Designing a minibinder against a VapC45 PIN-like domain protein

The target is the VapC45 PIN-like domain-containing protein from Cyanophyceae.

Target sequence: MGFNHIYFIDRALGKSVGEALQKLGVKVEFHHQHFAPDSPDIEWLPIVSQREWIVLTKDKNIGRNLLEIKAIASSNAKVFTLVSGNLNTAQMINIFVRVIQKIDNFSTNNQAPFIAKIYKDATVKLWKNHNQLNQL

Starting binder sequence: QSARELFREIVRVMRRLAKIATRREMERLGRKIGRSSAEIVREFLKKAKKVKSGKKYERLARIYIRLLLANILRLARSAERKIKRARQ

Structure prediction before any mutation:
Amino acid sequence: MGFNHIYFIDRALGKSVGEALQKLGVKVEFHHQHFAPDSPDIEWLPIVSQREWIVLTKDKNIGRNLLEIKAIASSNAKVFTLVSGNLNTAQMINIFVRVIQKIDNFSTNNQAPFIAKIYKDATVKLWKNHNQLNQL
Amino acid sequence: QSARELFREIVRVMRRLAKIATRREMERLGRKIGRSSAEIVREFLKKAKKVKSGKKYERLARIYIRLLLANILRLARSAERKIKRARQ
């Protein structure tokens, strides 16, 4: 099966994950190719969202960082965040390779904005949908 | 979307709200905008303390002003949708 979306790899997730996805035929854009290292999320979120790129990242402290949540909502973004804890790069690659088809299907079937969590067992769980985000 | 475009969209939404919203609905929206905007301003001020360059300060301010306007627009549109649903 093919992939229908372009995925923006946040710097926090690392290049190796994005490169592994590219080997599977996934269209990928890297944070380092488009933005300075110190570019805050609130600067690039509206830009990547307008380009219809779907954000892959990790360890966003979303429950405690209301500004990040507002930025996602106000940018109309689709965001997947890995709940990683103590994962090394090889483990993160394994998870994303296993989950990318689920992510692609989820992105097609769910209206922006949303925030979804990716777990170690390669499950994808919606955390906040467009109604919840637009009410904040 | 530029700050100018966001501002124009806010004006359009507020004009529509003025025609359909009750006083209480407008007050509720105003409190929500105020609370949410204060959170954004507090974060800006935290970041701005660390900036020494006027150029970097202006860039940071521009980023946060855009977020502030985008957030106001989002809240106003959400309120408009809720009010229209309640009237049906």
């Amino acid at each position: 099966m093919g992939f229908n979306h372009i995925y923006f790899i946040d710097r926090a997730l690392g290049k190796s994950v994005g490169e592994a996805l590219q080997k599977l035929g996934v269209k990928v854009e890297f944070h380092h190719q488009h933005f300075a290292p110190d570019s805050p999320d609130i600067e690039w979120l509206p830009i990547v969202s307008q380009r219809e790129w779907i954000v892959l990242t990790k360890d966003k402290n979303i429950g405690r960082n209301l500004l990040e949540i507002k930025a996602i909502a106000s940018s109309n973004a689709k965001v997947f965040t890995l709940v990683s804890g103590n994962l090394n790069t090889a483990q993160m690659i394994n998870i994303f390779v296993r989950v990318i088809q689920k992510i692609d299907n989820f992105s097609t079937n769910n209206q922006a904005p949303f925030i979804a969590k990716i777990y170690k067992d390669a499950t994808v769980k919606l955390w906040k949908n467009h109604n919840q985000l637009n009410q904040l | 979307q530029s700050a100018r475009e966001l501002f124009r969209e806010i004006v359009r939404v507020m004009r529509r709200l003025a025609k359909i919203a009750t006083r209480r609905e407008m007050e509720r929206l105003g409190r929500k905008i105020g609370r949410s905007s204060a959170e954004i301003v507090r974060e800006f001020l935290k970041k701005a303390k660390k900036v020494k360059s006027g150029k970097k300060y202006e860039r940071l301010a521009r980023i946060y002003i855009r977020l502030l306007l985008a957030n106001i627009l989002r809240l106003a549109r959400s309120a408009e949708r809720k009010i229209k649903r309640a009237r049906q």

All structures and changes in binding described here come from computation, not measurement.

Q: The starting design is the first reference. How do the binder substitutions R66->M and L67->Y, both in helix 3, affect it?

A: Predicted affinity decreases sharply, and the reference stays. Originally, binder R66 rests against target P46, while binder L67 meets target I42, L67 and A71. The variant cannot be placed reliably on the target. Tyrosine may be too bulky for this nonpolar patch, but the trial cannot separate the two substitutions.

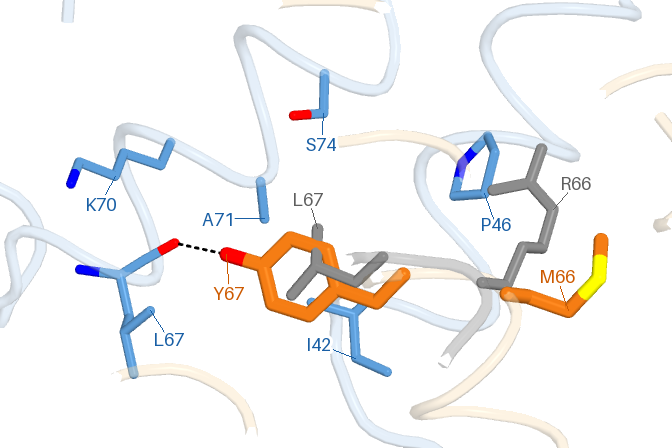
Binder R66->M and L67->Y near target I42, P46, L67 and A71, with old side chains gray, new ones orange and target residues blue. Here and below, any dashes link polar atoms that lie close in one sampled model; the discussion ignores those that don't recur across predictions.

Q: What follows from L60->A together with L75->I in the binder's helix 3?

A: The pair is expected to enhance affinity, and this design becomes the reference. Position 60 makes no lasting target contact with either residue. Binder L75 grazes target N134 and L136, and isoleucine grazes only L136. Binder N71 and R74 lose their hydrogen bonds to target S74, with R74 now resting against it. These shifts do not explain the gain, and neither substitution can be credited alone.

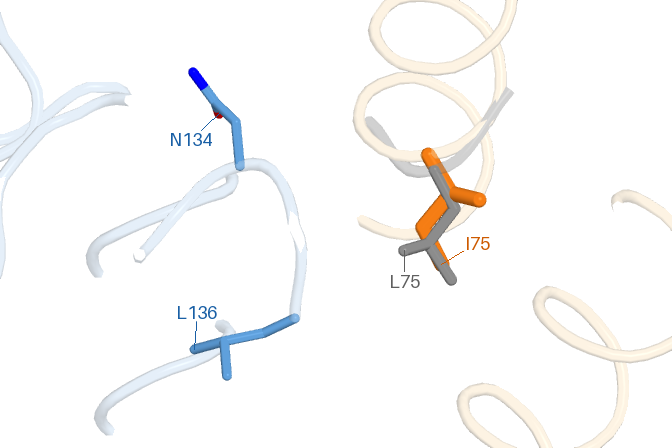
Binder L75->I beside target N134 and L136.

Q: How does the binder fare with L67->W?

A: It underperforms badly in silico and is dropped. Tryptophan keeps the leucine's contacts with target I42 and A71 and adds target L67. However, binder E39 and I40 lose their packing against target K70, and I40 also leaves target L67. The large ring probably pushes helix 2 away, costing more than the contacts helix 3 gains.

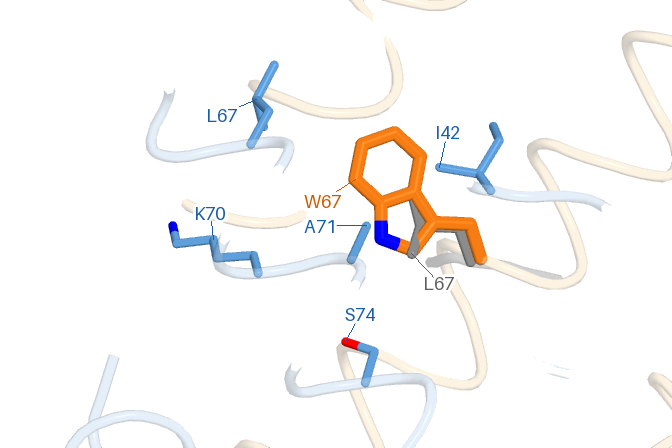
Binder L67->W among target I42, L67, K70 and A71.

Q: What does Q1->M do at the binder's N-terminus?

A: It is predicted to be neutral and is not kept. Binder Q1 hydrogen-bonds through its backbone to target Q50, whereas methionine only brushes that residue. A bond from a chain end, which is often mobile, seems to be worth little.

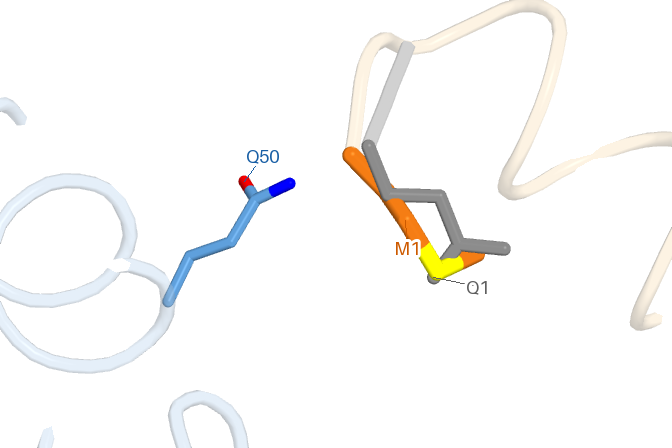
Binder Q1->M next to target Q50.

Q: What happens with I40->D in the binder's helix 2 and I75->E in helix 3?

A: The result is a far poorer predicted binder, so the reference stands. Binder I40 lies against target L67 and K70, and I75 lightly touches target L136. With both acids present, no dependable binding arrangement emerges. Stripping water from a charge to set it beside a leucine is costly, which could apply at either position.

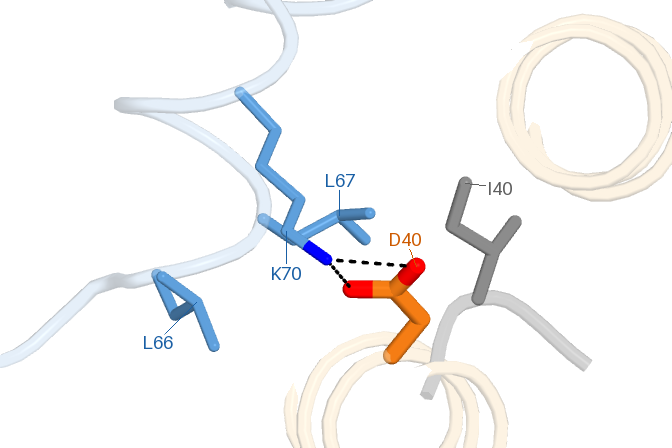
Binder I40->D near target L66, L67 and K70.

Q: What is the effect of L67->A on the binder?

A: It is expected to reduce affinity greatly and is discarded. The leucine sits against target I42 and A71, while the alanine variant has no well-defined placement. A methyl group is presumably too short to fill this space. Taken with the tryptophan result, this suggests a narrow size requirement.

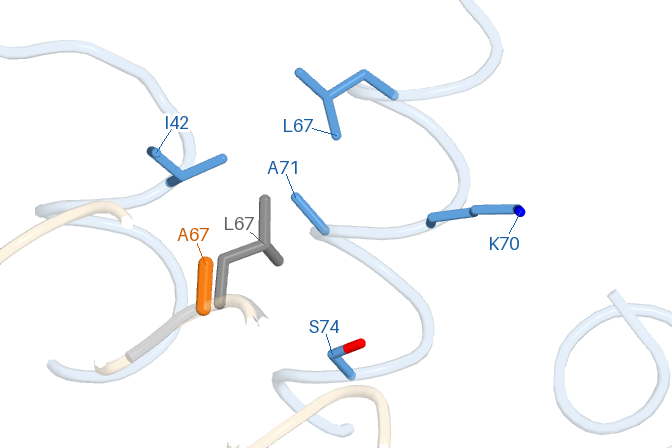
Binder L67->A facing target I42, L67 and A71.

Q: How does Y64->A, in the binder's helix 3, compare with the reference?

A: Predicted affinity decreases, and tyrosine stays. Its ring covers target I42 and L67, while alanine holds no steady contact. Binder K47 now reaches target L67, but apparently cannot make up for the missing ring.

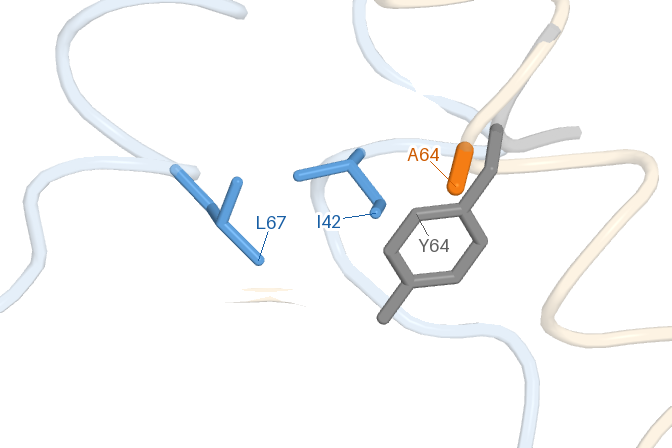
Binder Y64->A opposite target I42 and L67.

Q: And Y64->R at the same binder position?

A: This is predicted to be strongly deleterious and is rejected. Arginine keeps the contact with target I42 but loses target L67, and renewed hydrogen bonds from binder N71 and R74 to target S74 do not rescue it. Since it fares worse than alanine, a charge beside these nonpolar residues probably adds a penalty of its own.

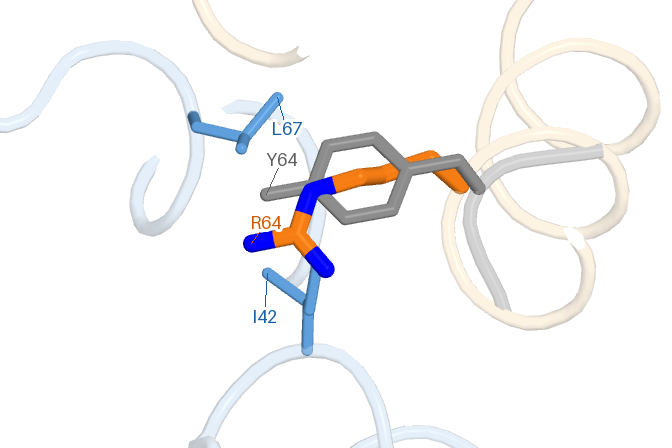
Binder Y64->R alongside target I42 and L67.

Q: What does L67->S do to the binder?

A: The variant falls far behind the reference in silico and is set aside. Leucine's packing on target I42 and A71 gives way to a complex that cannot be modelled with confidence. Serine is both small and polar, so it likely leaves a gap and offers a hydroxyl where nonpolar surface is needed.

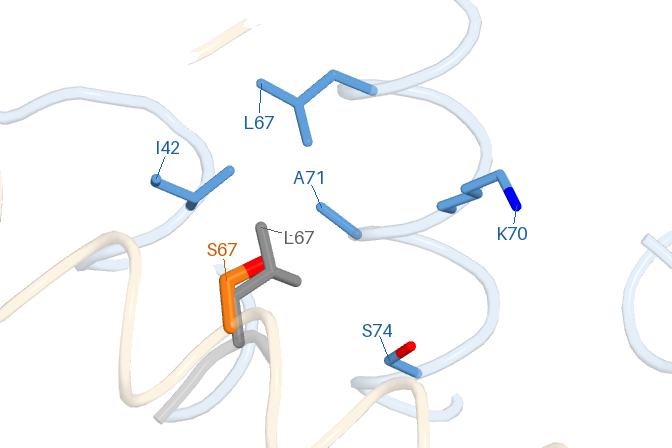
Binder L67->S near target I42, L67 and A71.

Q: How does S78->V, farther along the binder's helix 3, turn out?

A: It is predicted to be beneficial and joins the reference. Serine hydrogen-bonds to the backbone of target N134, whereas valine nestles against that residue. Binder R74 also no longer sits near the like charge of target K70. Nonpolar packing may be worth more here than a hydrogen bond that competes with water.

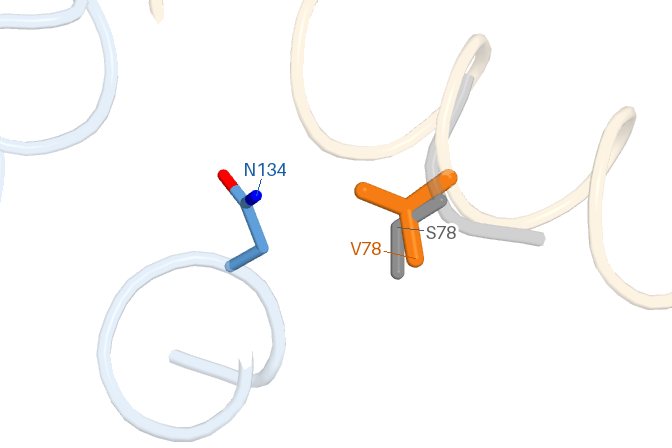
Binder S78->V beside target N134.

Q: What comes of Y64->F, which removes a hydroxyl from the binder?

A: It yields a poorer predicted binder and is not adopted. Phenylalanine touches target I42 and L67 just as tyrosine does, so the ring's contacts do not explain the loss. Binder R74 moves back near target K70, though whether that repulsion matters is uncertain.

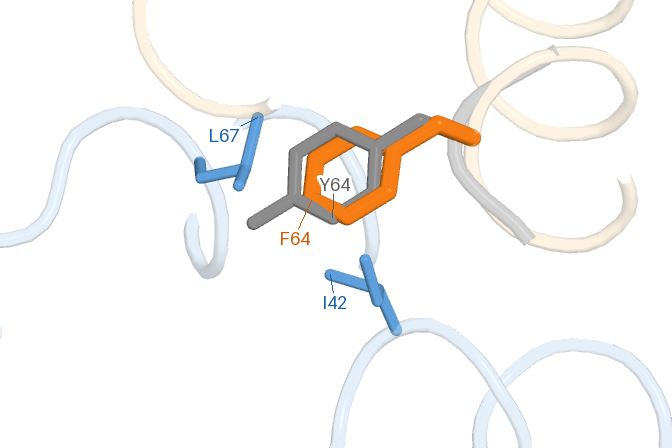
Binder Y64->F against target I42 and L67.

Q: What is the outcome of N71->D in the binder's helix 3?

A: Predicted affinity increases, and the reference takes on D71. Asparagine only skims target K70 and S74, while the similarly sized aspartate forms a salt bridge with K70, the likely source of the gain. Binder R74 picks up target L136 and again lies near K70, where the new acid may soften the repulsion.

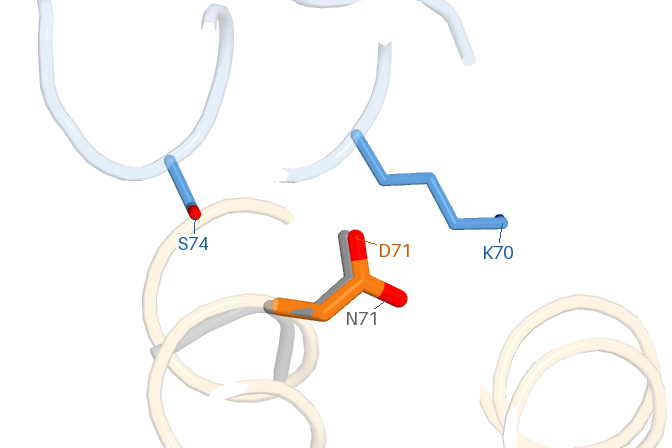
Binder N71->D with target K70 and S74.

Q: Does L45->I in the binder's helix 2 make a difference?

A: Predicted affinity is essentially unchanged, so leucine remains. Neither side chain holds a contact with the target, and exchanging similar nonpolar residues here seems to be tolerated.

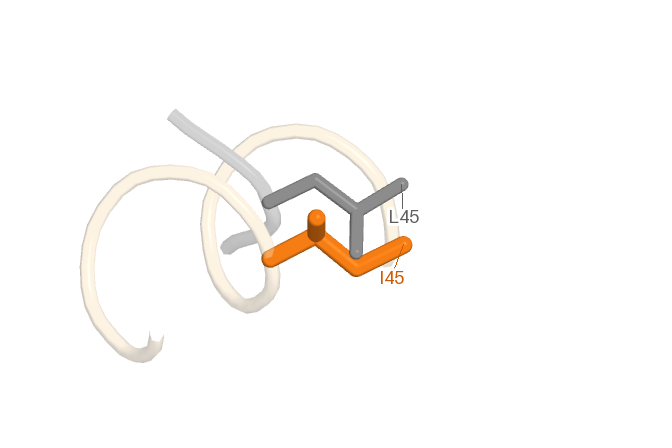
Binder L45->I, with no target residue close enough to draw.

Q: How does the binder respond to Y64->W?

A: It underperforms in silico, leaving the reference as it is. Tryptophan still covers target I42 and L67, while binder R74 loses its packing against target S74. The larger ring might nudge helix 3, but the contacts give no firm explanation. Since phenylalanine also falls short, being aromatic appears insufficient.

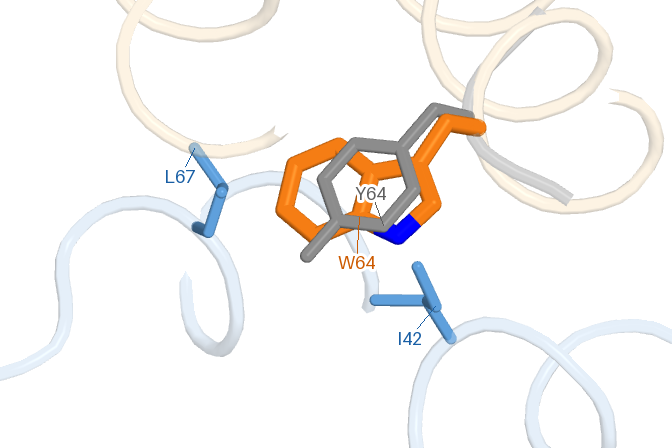
Binder Y64->W over target I42 and L67.

Q: What does K32->V in the binder's helix 2 bring?

A: This variant outperforms the reference in silico and replaces it. Lysine hydrogen-bonds to the backbone of target Q135, whereas valine packs against target L136. Binder I75 now settles on L136 too, and binder D71 on target K70. Binder R74 gives up L136 and its hydrogen bond to the backbone of target N134, resting against N134 instead. A small hydrophobic cluster around the target's last residue plausibly outweighs the lost bonds.

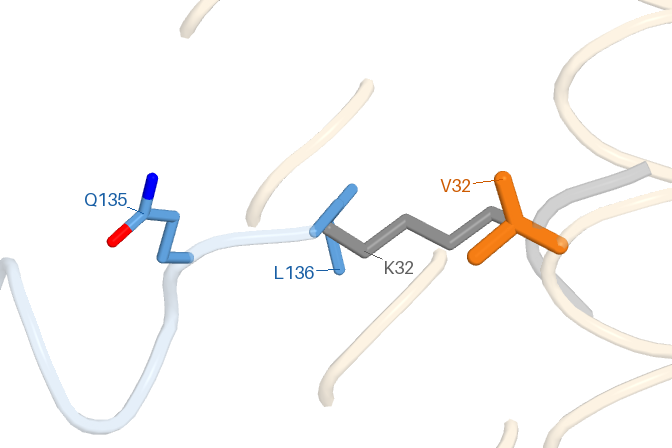
Binder K32->V near target Q135 and L136.

Q: What about M26->R, also in the binder's helix 2?

A: No real change in affinity is expected, and methionine is retained. Neither residue makes steady contact with the target, which probably explains why the added charge matters so little.

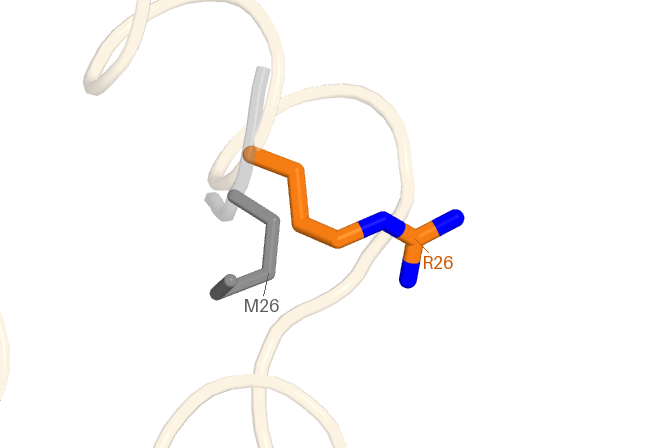
Binder M26->R, with no target residue near enough to show.

Q: How does R66->H in the binder's helix 3 perform?

A: It is about level with the reference in silico and is not carried forward. Histidine rests on target P46 as arginine does, suggesting that a full positive charge is unnecessary. Binder I40 slips off target L67, D71 loses its packing on target K70, and R74 loses its hydrogen bond to target L133, all without evident cost.

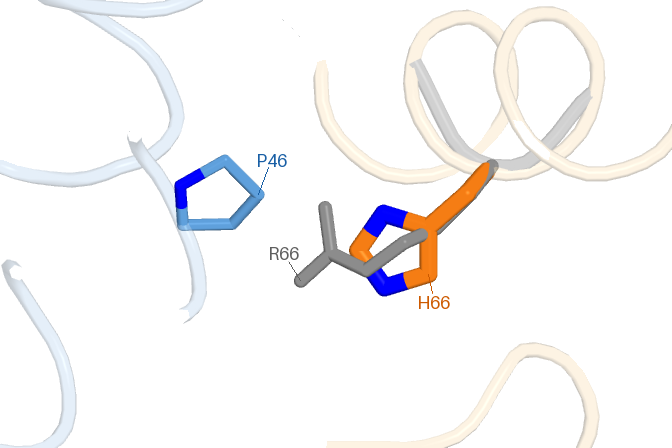
Binder R66->H against target P46.

Q: What does L45->I do now that the binder carries V32?

A: It is again predicted to be neutral, and the reference holds. Position 45 remains out of steady contact with either residue. Binder R74 loses its hydrogen bond to the backbone of target L133, hinting once more that this bond contributes little.

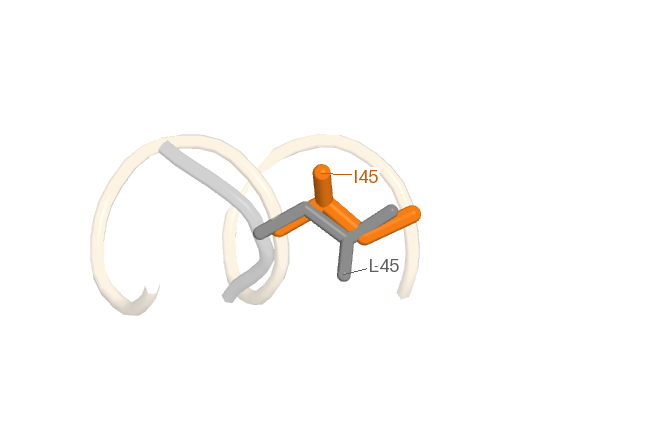
Binder L45->I, with no target residue within drawing range.

The best design overall carries K32->V, L60->A, N71->D, L75->I and S78->V. It is a far better predicted binder than the starting design, and its interface is modelled with confidence.

Final binder sequence: QSARELFREIVRVMRRLAKIATRREMERLGRVIGRSSAEIVREFLKKAKKVKSGKKYERAARIYIRLLLADILRIARVAERKIKRARQ

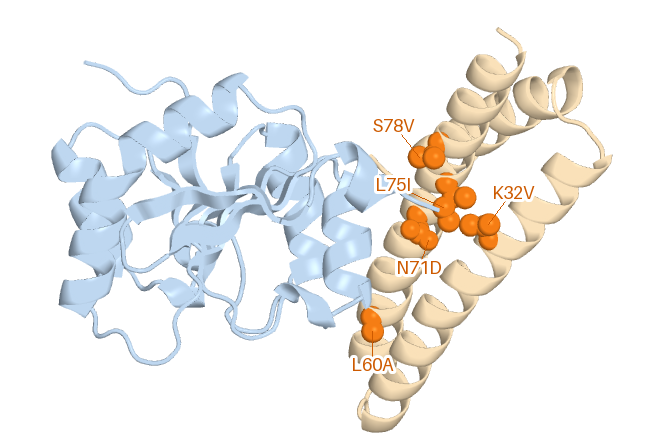
The final complex, with the target pale blue, the binder pale orange and the side chains that differ from the start as orange spheres.

The predictions favor a binder that covers target I42, L67 and A71 with well-fitted side chains: leucine at binder position 67 and tyrosine at 64, supported by I40 and I63. Around target K70 they favor acidic partners, with binder D71 joining E39 in salt bridges and S36 supplying a hydrogen bond. At target N134 and L136 they favor compact nonpolar residues, namely binder V32, I75 and V78. Binder R74 lies against target A73, S74 and N134, and binder R59 pairs with target E43, though neither is varied here.

The models argue against shrinking or enlarging binder L67, replacing Y64 even with another aromatic residue, and putting charges against the nonpolar patches. Binder positions 1, 26, 45 and 66 appear indifferent to the single substitutions tried.